A phenylalanine sits in the middle of the binding site on this target, a hemerythrin-like domain-containing protein from Chytridiomycetes. Around it, a largely helical surface mixes aromatic and aliphatic side chains with threonines and arginines. Every structure and every effect on binding described here was predicted by computation, and none was measured.

Target sequence: MDPYTNWSATLKSFHDHFRRDLCRLIQEAESLKRKSPKPLLRSTAQYLSYLHTHHTIEDRRIFPFLARKMDVSGFAKDHKQLEKIMEKIEQTCEEEKRKGERCQEEETFDVEGFTKLLKELRDLVFPHMRLEEDLTAPEKMKSLFSPEEMRLMLS

The starting design, a 68-residue minibinder: QSDSSRFFRLLSEFARGGGEISEEHFRELARFAKRRPPGVRSWMYRFLREFARDDPPLREELRRVMRE

That central phenylalanine is target F14. The binder met it and its surroundings with helices 1 and 3. All changes below were made in the binder, and the starting design served as the first lead.

## Trial 1: R46K

Binder R46, in helix 3, lay against target I57 and hydrogen-bonded to the backbone of target M153 and S155. With lysine there, predicted binding was essentially unchanged, and the change was not kept. Lysine retained the I57 contact and the M153 bond but lost the bond to S155, which suggests that bond mattered little.

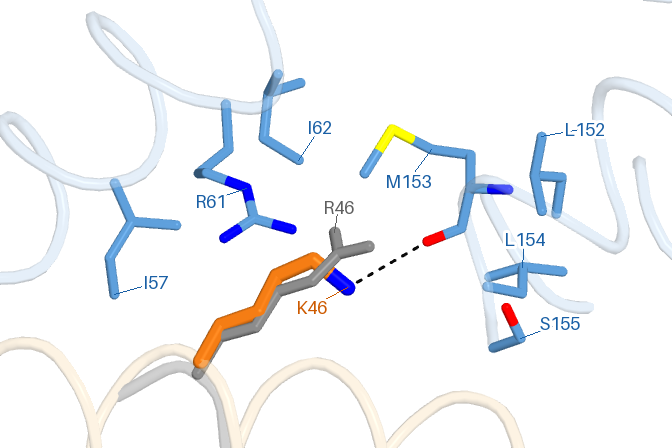
Binder R46K near target I57, M153 and S155, with the old side chain gray, the new one orange and target residues blue. Here and below, any dashes link polar atoms that lie close in one sampled model; only those that persist from model to model count as bonds in the text.

## Trial 2: F8M/L11Q

In helix 1, binder F8 nestled among target F14, H17, F18 and Y50, while binder L11 leaned on Y50. The double change scored far below the current lead and could not be placed reliably on the target. Giving up an aromatic ring and a hydrophobic neighbor probably weakened this patch, though their effects could not be separated.

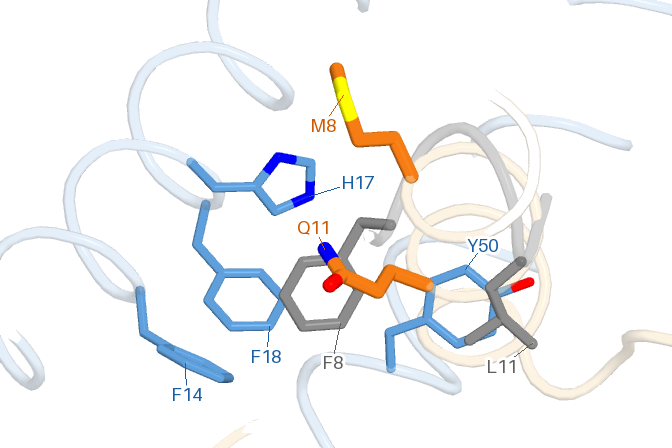
Binder F8M/L11Q laid onto the earlier design's pose, with target F14, H17, F18 and Y50.

## Trial 3: F8Q/L11I

Here binder L11, beside target Y50, stayed hydrophobic, while F8 became polar. Computed binding went down sharply, again without a trustworthy model of the complex. A glutamine amide would be poorly suited to the aromatic pocket, but the branched isoleucine may also have contributed.

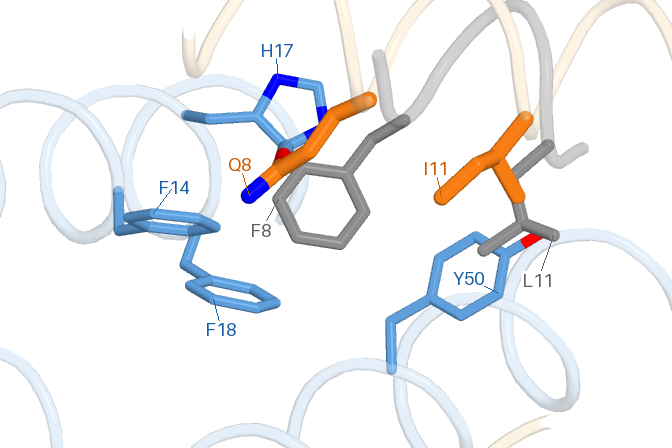
Binder F8Q/L11I with target F14, H17, F18 and Y50.

## Trial 4: F8V

This change put a small hydrophobic residue into the aromatic pocket occupied by binder F8. The variant was predicted to bind far worse. Valine still touched target F14 and H17 but no longer reached F18 or Y50. Hydrophobicity alone was evidently insufficient, and the pocket seemed to need the ring's reach and shape.

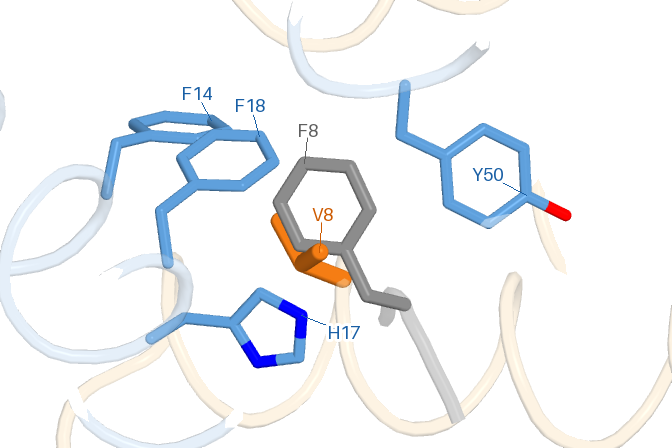
Binder F8V with target F14, H17, F18 and Y50.

## Trial 5: F8W/E50A

Binder F8 was enlarged within its pocket, and alanine replaced binder E50, which had rested along target T53, T56 and I57 and formed a salt bridge with R60. Predicted binding was greatly reduced, and the binder's placement was uncertain. Tryptophan may have crowded the pocket, the lost salt bridge may have mattered, or both.

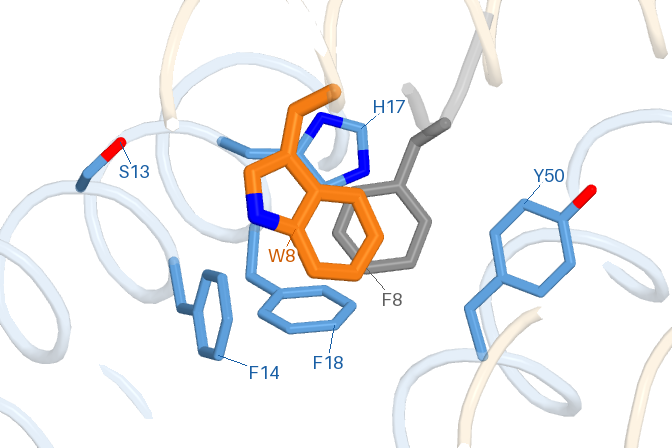
Binder F8W with target S13, F14, H17, F18 and Y50.

## Trial 6: S12Y

Binder S12, in helix 1, made a backbone-mediated hydrogen bond with target Q46. The tyrosine variant scored below the current lead. Yet the new side chain hydrogen-bonded to target H17 and D21 and pressed against H17, Q46 and Y50. Only the original Q46 bond disappeared, so the contacts did not readily explain the decline.

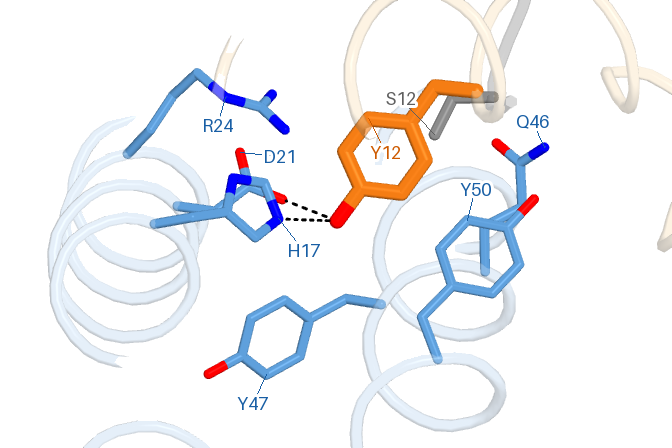
Binder S12Y with target H17, D21, Q46 and Y50.

## Trial 7: F8N/W43V

Two aromatic residues were exchanged together: binder F8 in its pocket, and binder W43 in helix 3, which spanned target W7, T10, L11, F14 and H54. Computed binding fell a long way, and no dependable pose emerged. Given F8V, a small polar residue at position 8 could have been enough to cause this, leaving the effect of valine at 43 unknown.

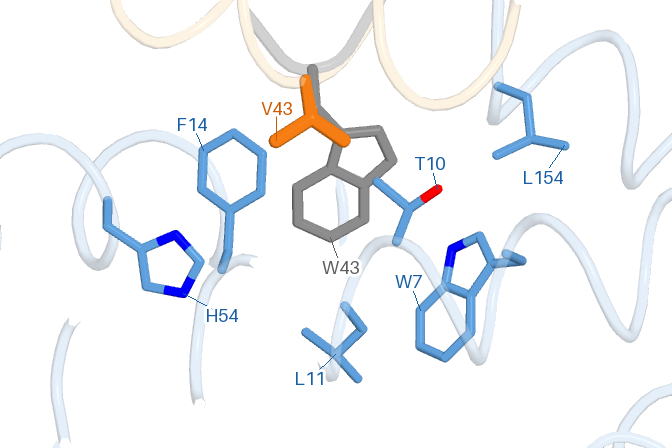
Binder W43V laid onto the earlier design's pose, with target W7, T10, L11, F14 and H54.

## Trial 8: L11D

Aspartate replaced binder L11, the leucine against the ring of target Y50. This design was predicted to bind much worse, and its position on the target was unresolved. A short, charged side chain is costly to shield from water and favors a helix less than leucine does, either of which could explain the result.

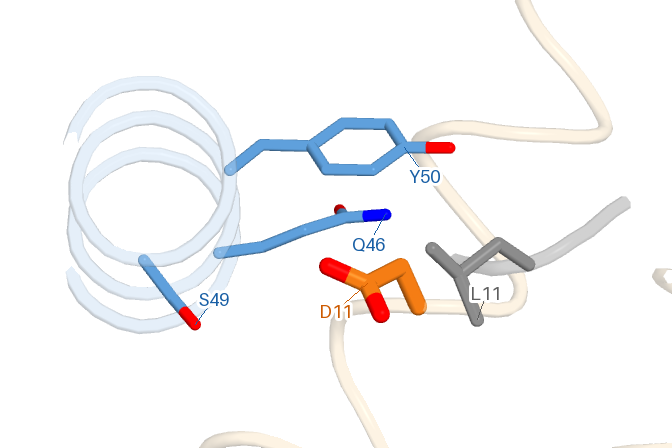
Binder L11D with target Q46, S49 and Y50.

## Trial 9: W43M

Binder W43, with its broad footprint from target W7 to H54, became a slimmer, flexible methionine. Predicted binding improved, and this design became the current lead. M43 touched only target T10 and F14, while neighboring binder M44 now reached F14 too. Removing the rigid indole may have let helix 3 settle more comfortably around that ring.

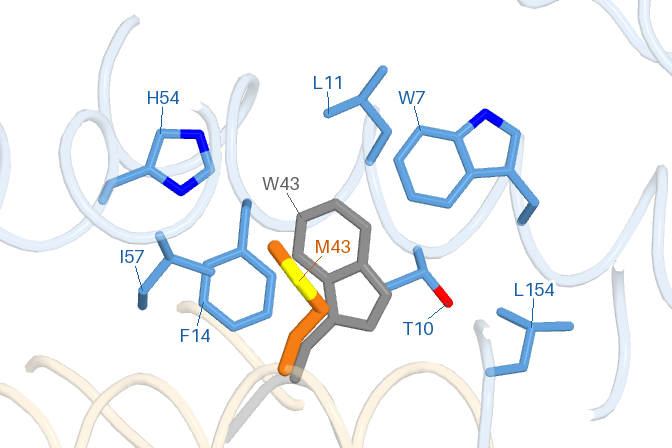
Binder W43M with target W7, T10, L11, F14 and H54.

## Trial 10: V40L/R46L

In the new lead, binder V40 touched target T10 and shared a backbone hydrogen bond with it, while binder R46 lay against target I57 and bonded to the M153 backbone. Computed binding went up, and both leucines were carried forward with M43. L40 kept the T10 interactions and extended to F14. L46 gave up the hydrogen bond and fitted against target I57, R61 and L154, and binder M43 gained contact with target I62. Better nonpolar packing was the likely reason, though neither leucine could be credited alone.

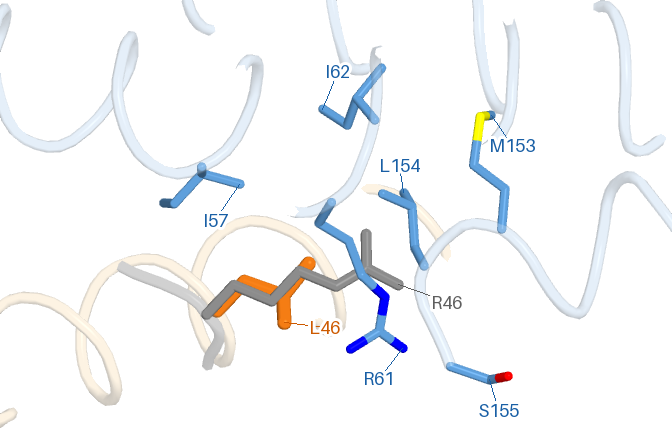
Binder R46L with target I57, R61, I62, M153 and L154.

## Trial 11: M44Q

Binder M44, which touched target F14, became a polar residue of similar length. The variant scored below the current lead. Glutamine still reached F14, but an amide is probably a poorer partner for that ring than methionine's thioether. The backbone bond between binder S12 and target Q46 was also lost.

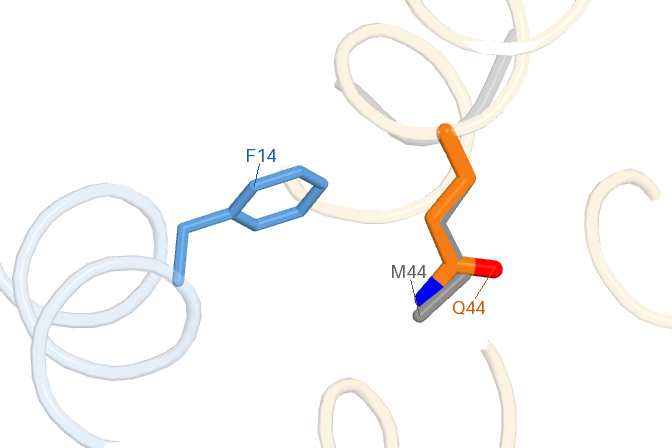
Binder M44Q beside target F14.

## Trial 12: S5D

Binder S5, early in helix 1, only grazed target H17 and R20 in the current lead. Aspartate left predicted binding about the same and was not adopted. It did form a hydrogen bond with H17 and a salt bridge with R20, while binder S4 lost its packing against target S13. The new polar pairs may have done little more than replace interactions with water.

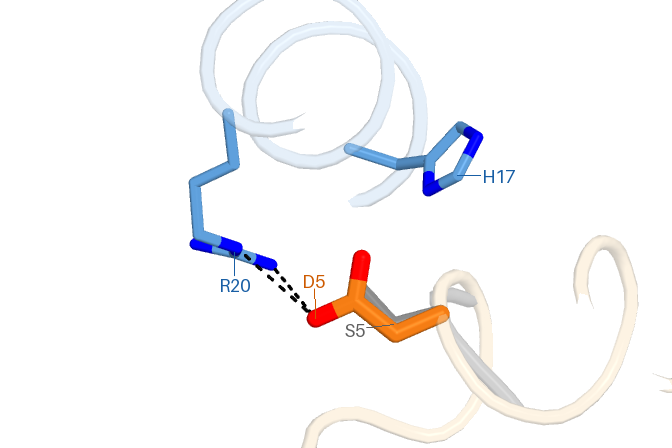
Binder S5D with target H17 and R20.

## Trial 13: G17E/F47T

Binder G17, in a loop, had no consistent target contact, whereas binder F47, in helix 3, lay across target Y50, T53 and I57. The pair scored about level with the current lead, which stayed in place. T47 made only glancing contacts, but E17 formed a salt bridge with target R42, and binder A15 and S12 gained hydrogen bonds to target R42 and Y50, respectively. These gains may have offset the missing ring, or the ring may have contributed little.

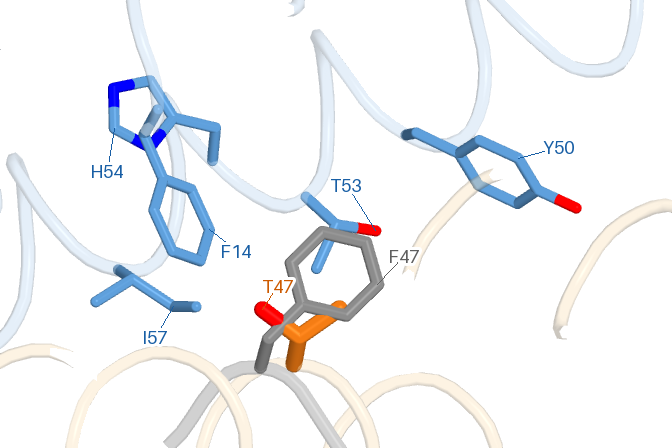
Binder F47T with target F14, Y50, T53 and I57.

## Trial 14: S42Q/F47I

Binder S42, in helix 3 against target L154, was lengthened, and isoleucine replaced the F47 ring beside target Y50, T53 and I57. This combination was predicted to bind worse. Q42 kept L154 and added a bond to the backbone of target S155. I47 touched target F14, T53 and I57 but not Y50. Losing that aromatic contact may have hurt, although the previous variant had tolerated it, and glutamine could share the responsibility.

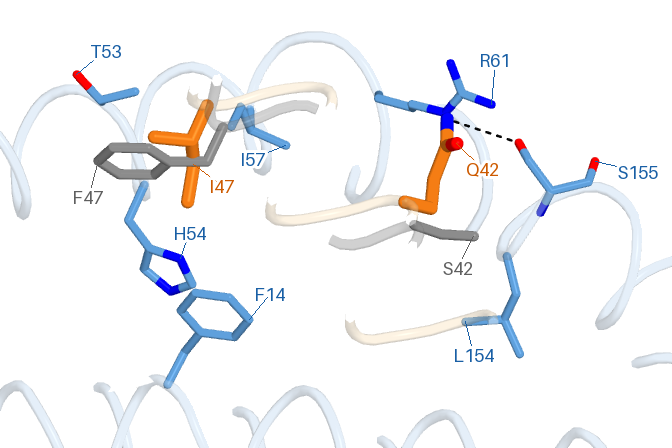
Binder S42Q/F47I with target F14, T53, I57, L154 and S155.

## Trial 15: P38K/F47L

Binder P38, at the start of helix 3, brushed target N6. It became lysine, while F47, lying over target Y50, T53 and I57, became leucine. Predicted binding was reduced. K38 only skimmed target N6 and R151, and L47 retained just T53. Thinner packing without a compensating salt bridge could account for this, as could the loss of a proline that helped start the helix.

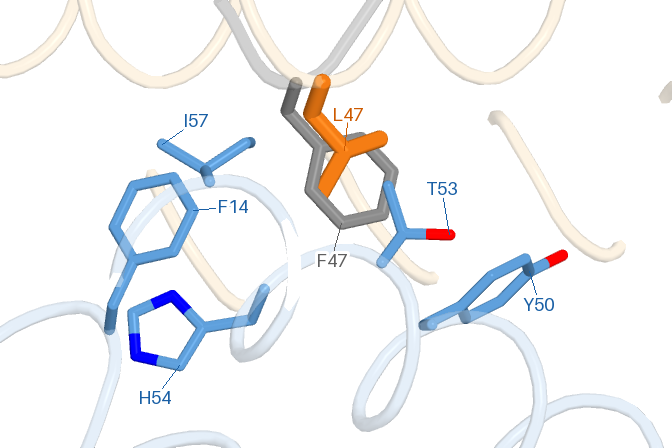
Binder F47L with target F14, Y50, T53 and I57.

## Trial 16: S4Y

Binder S4, in helix 1, hydrogen-bonded to target S13 and sat close against S13 and F14. With tyrosine, computed binding went down steeply. The ring touched both residues, but the S13 bond was gone, and binder L40 lost its F14 contact and its backbone bond to target T10. The bulky side chain probably disturbed the fit where both binder helices converge on F14.

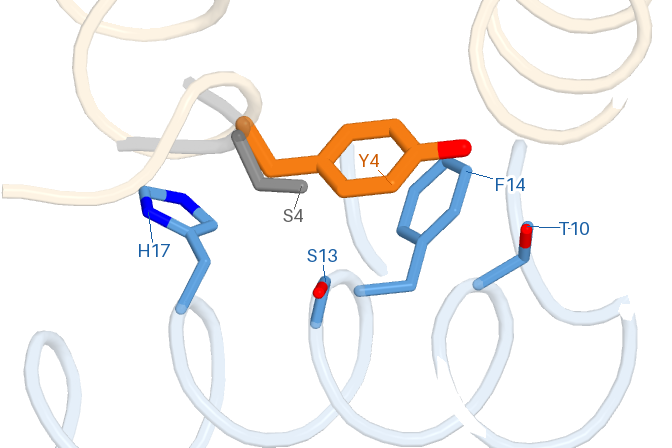
Binder S4Y with target T10, S13, F14 and H17.

## The final design and what the target wants

The best design overall was the lead from trial 10, carrying V40L/W43M/R46L. It was predicted to bind better than the start, with a confidently modelled interface.

Final sequence: QSDSSRFFRLLSEFARGGGEISEEHFRELARFAKRRPPGLRSMMYLFLREFARDDPPLREELRRVMRE

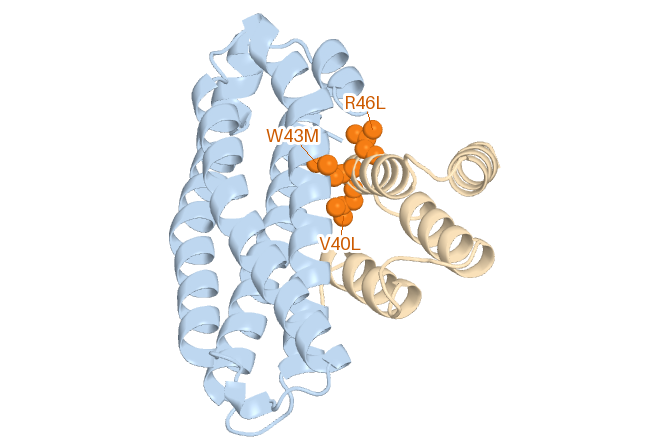
The whole final complex, with the target pale blue, the binder pale orange and the side chains that differ from the start as orange spheres.

The predictions favored a closely fitted, mostly nonpolar surface around target F14. In binder helix 1, that meant phenylalanine at 8, filling the pocket of target F14, H17, F18 and Y50, leucine at 11 against Y50, and a small hydrogen-bonding serine at 4. Every variant that altered one of these positions scored far lower, though several carried two changes.

In binder helix 3, the predictions favored flexible hydrophobic side chains: methionine over tryptophan at 43, methionine over glutamine at 44, and, as a pair, leucine at 40 toward target T10 and F14 and leucine at 46 toward target I57 and L154. Binder F47 and the salt bridge from binder E50 to target R60 remained, but neither was tested alone.

The choices to avoid were a smaller residue at binder position 8, aspartate at 11, and tyrosine at 4 or 12. Variants with added salt bridges to target R20 or R42 brought no net predicted gain. On this surface, the fit of the hydrophobic side chains appeared to matter more than adding contacts.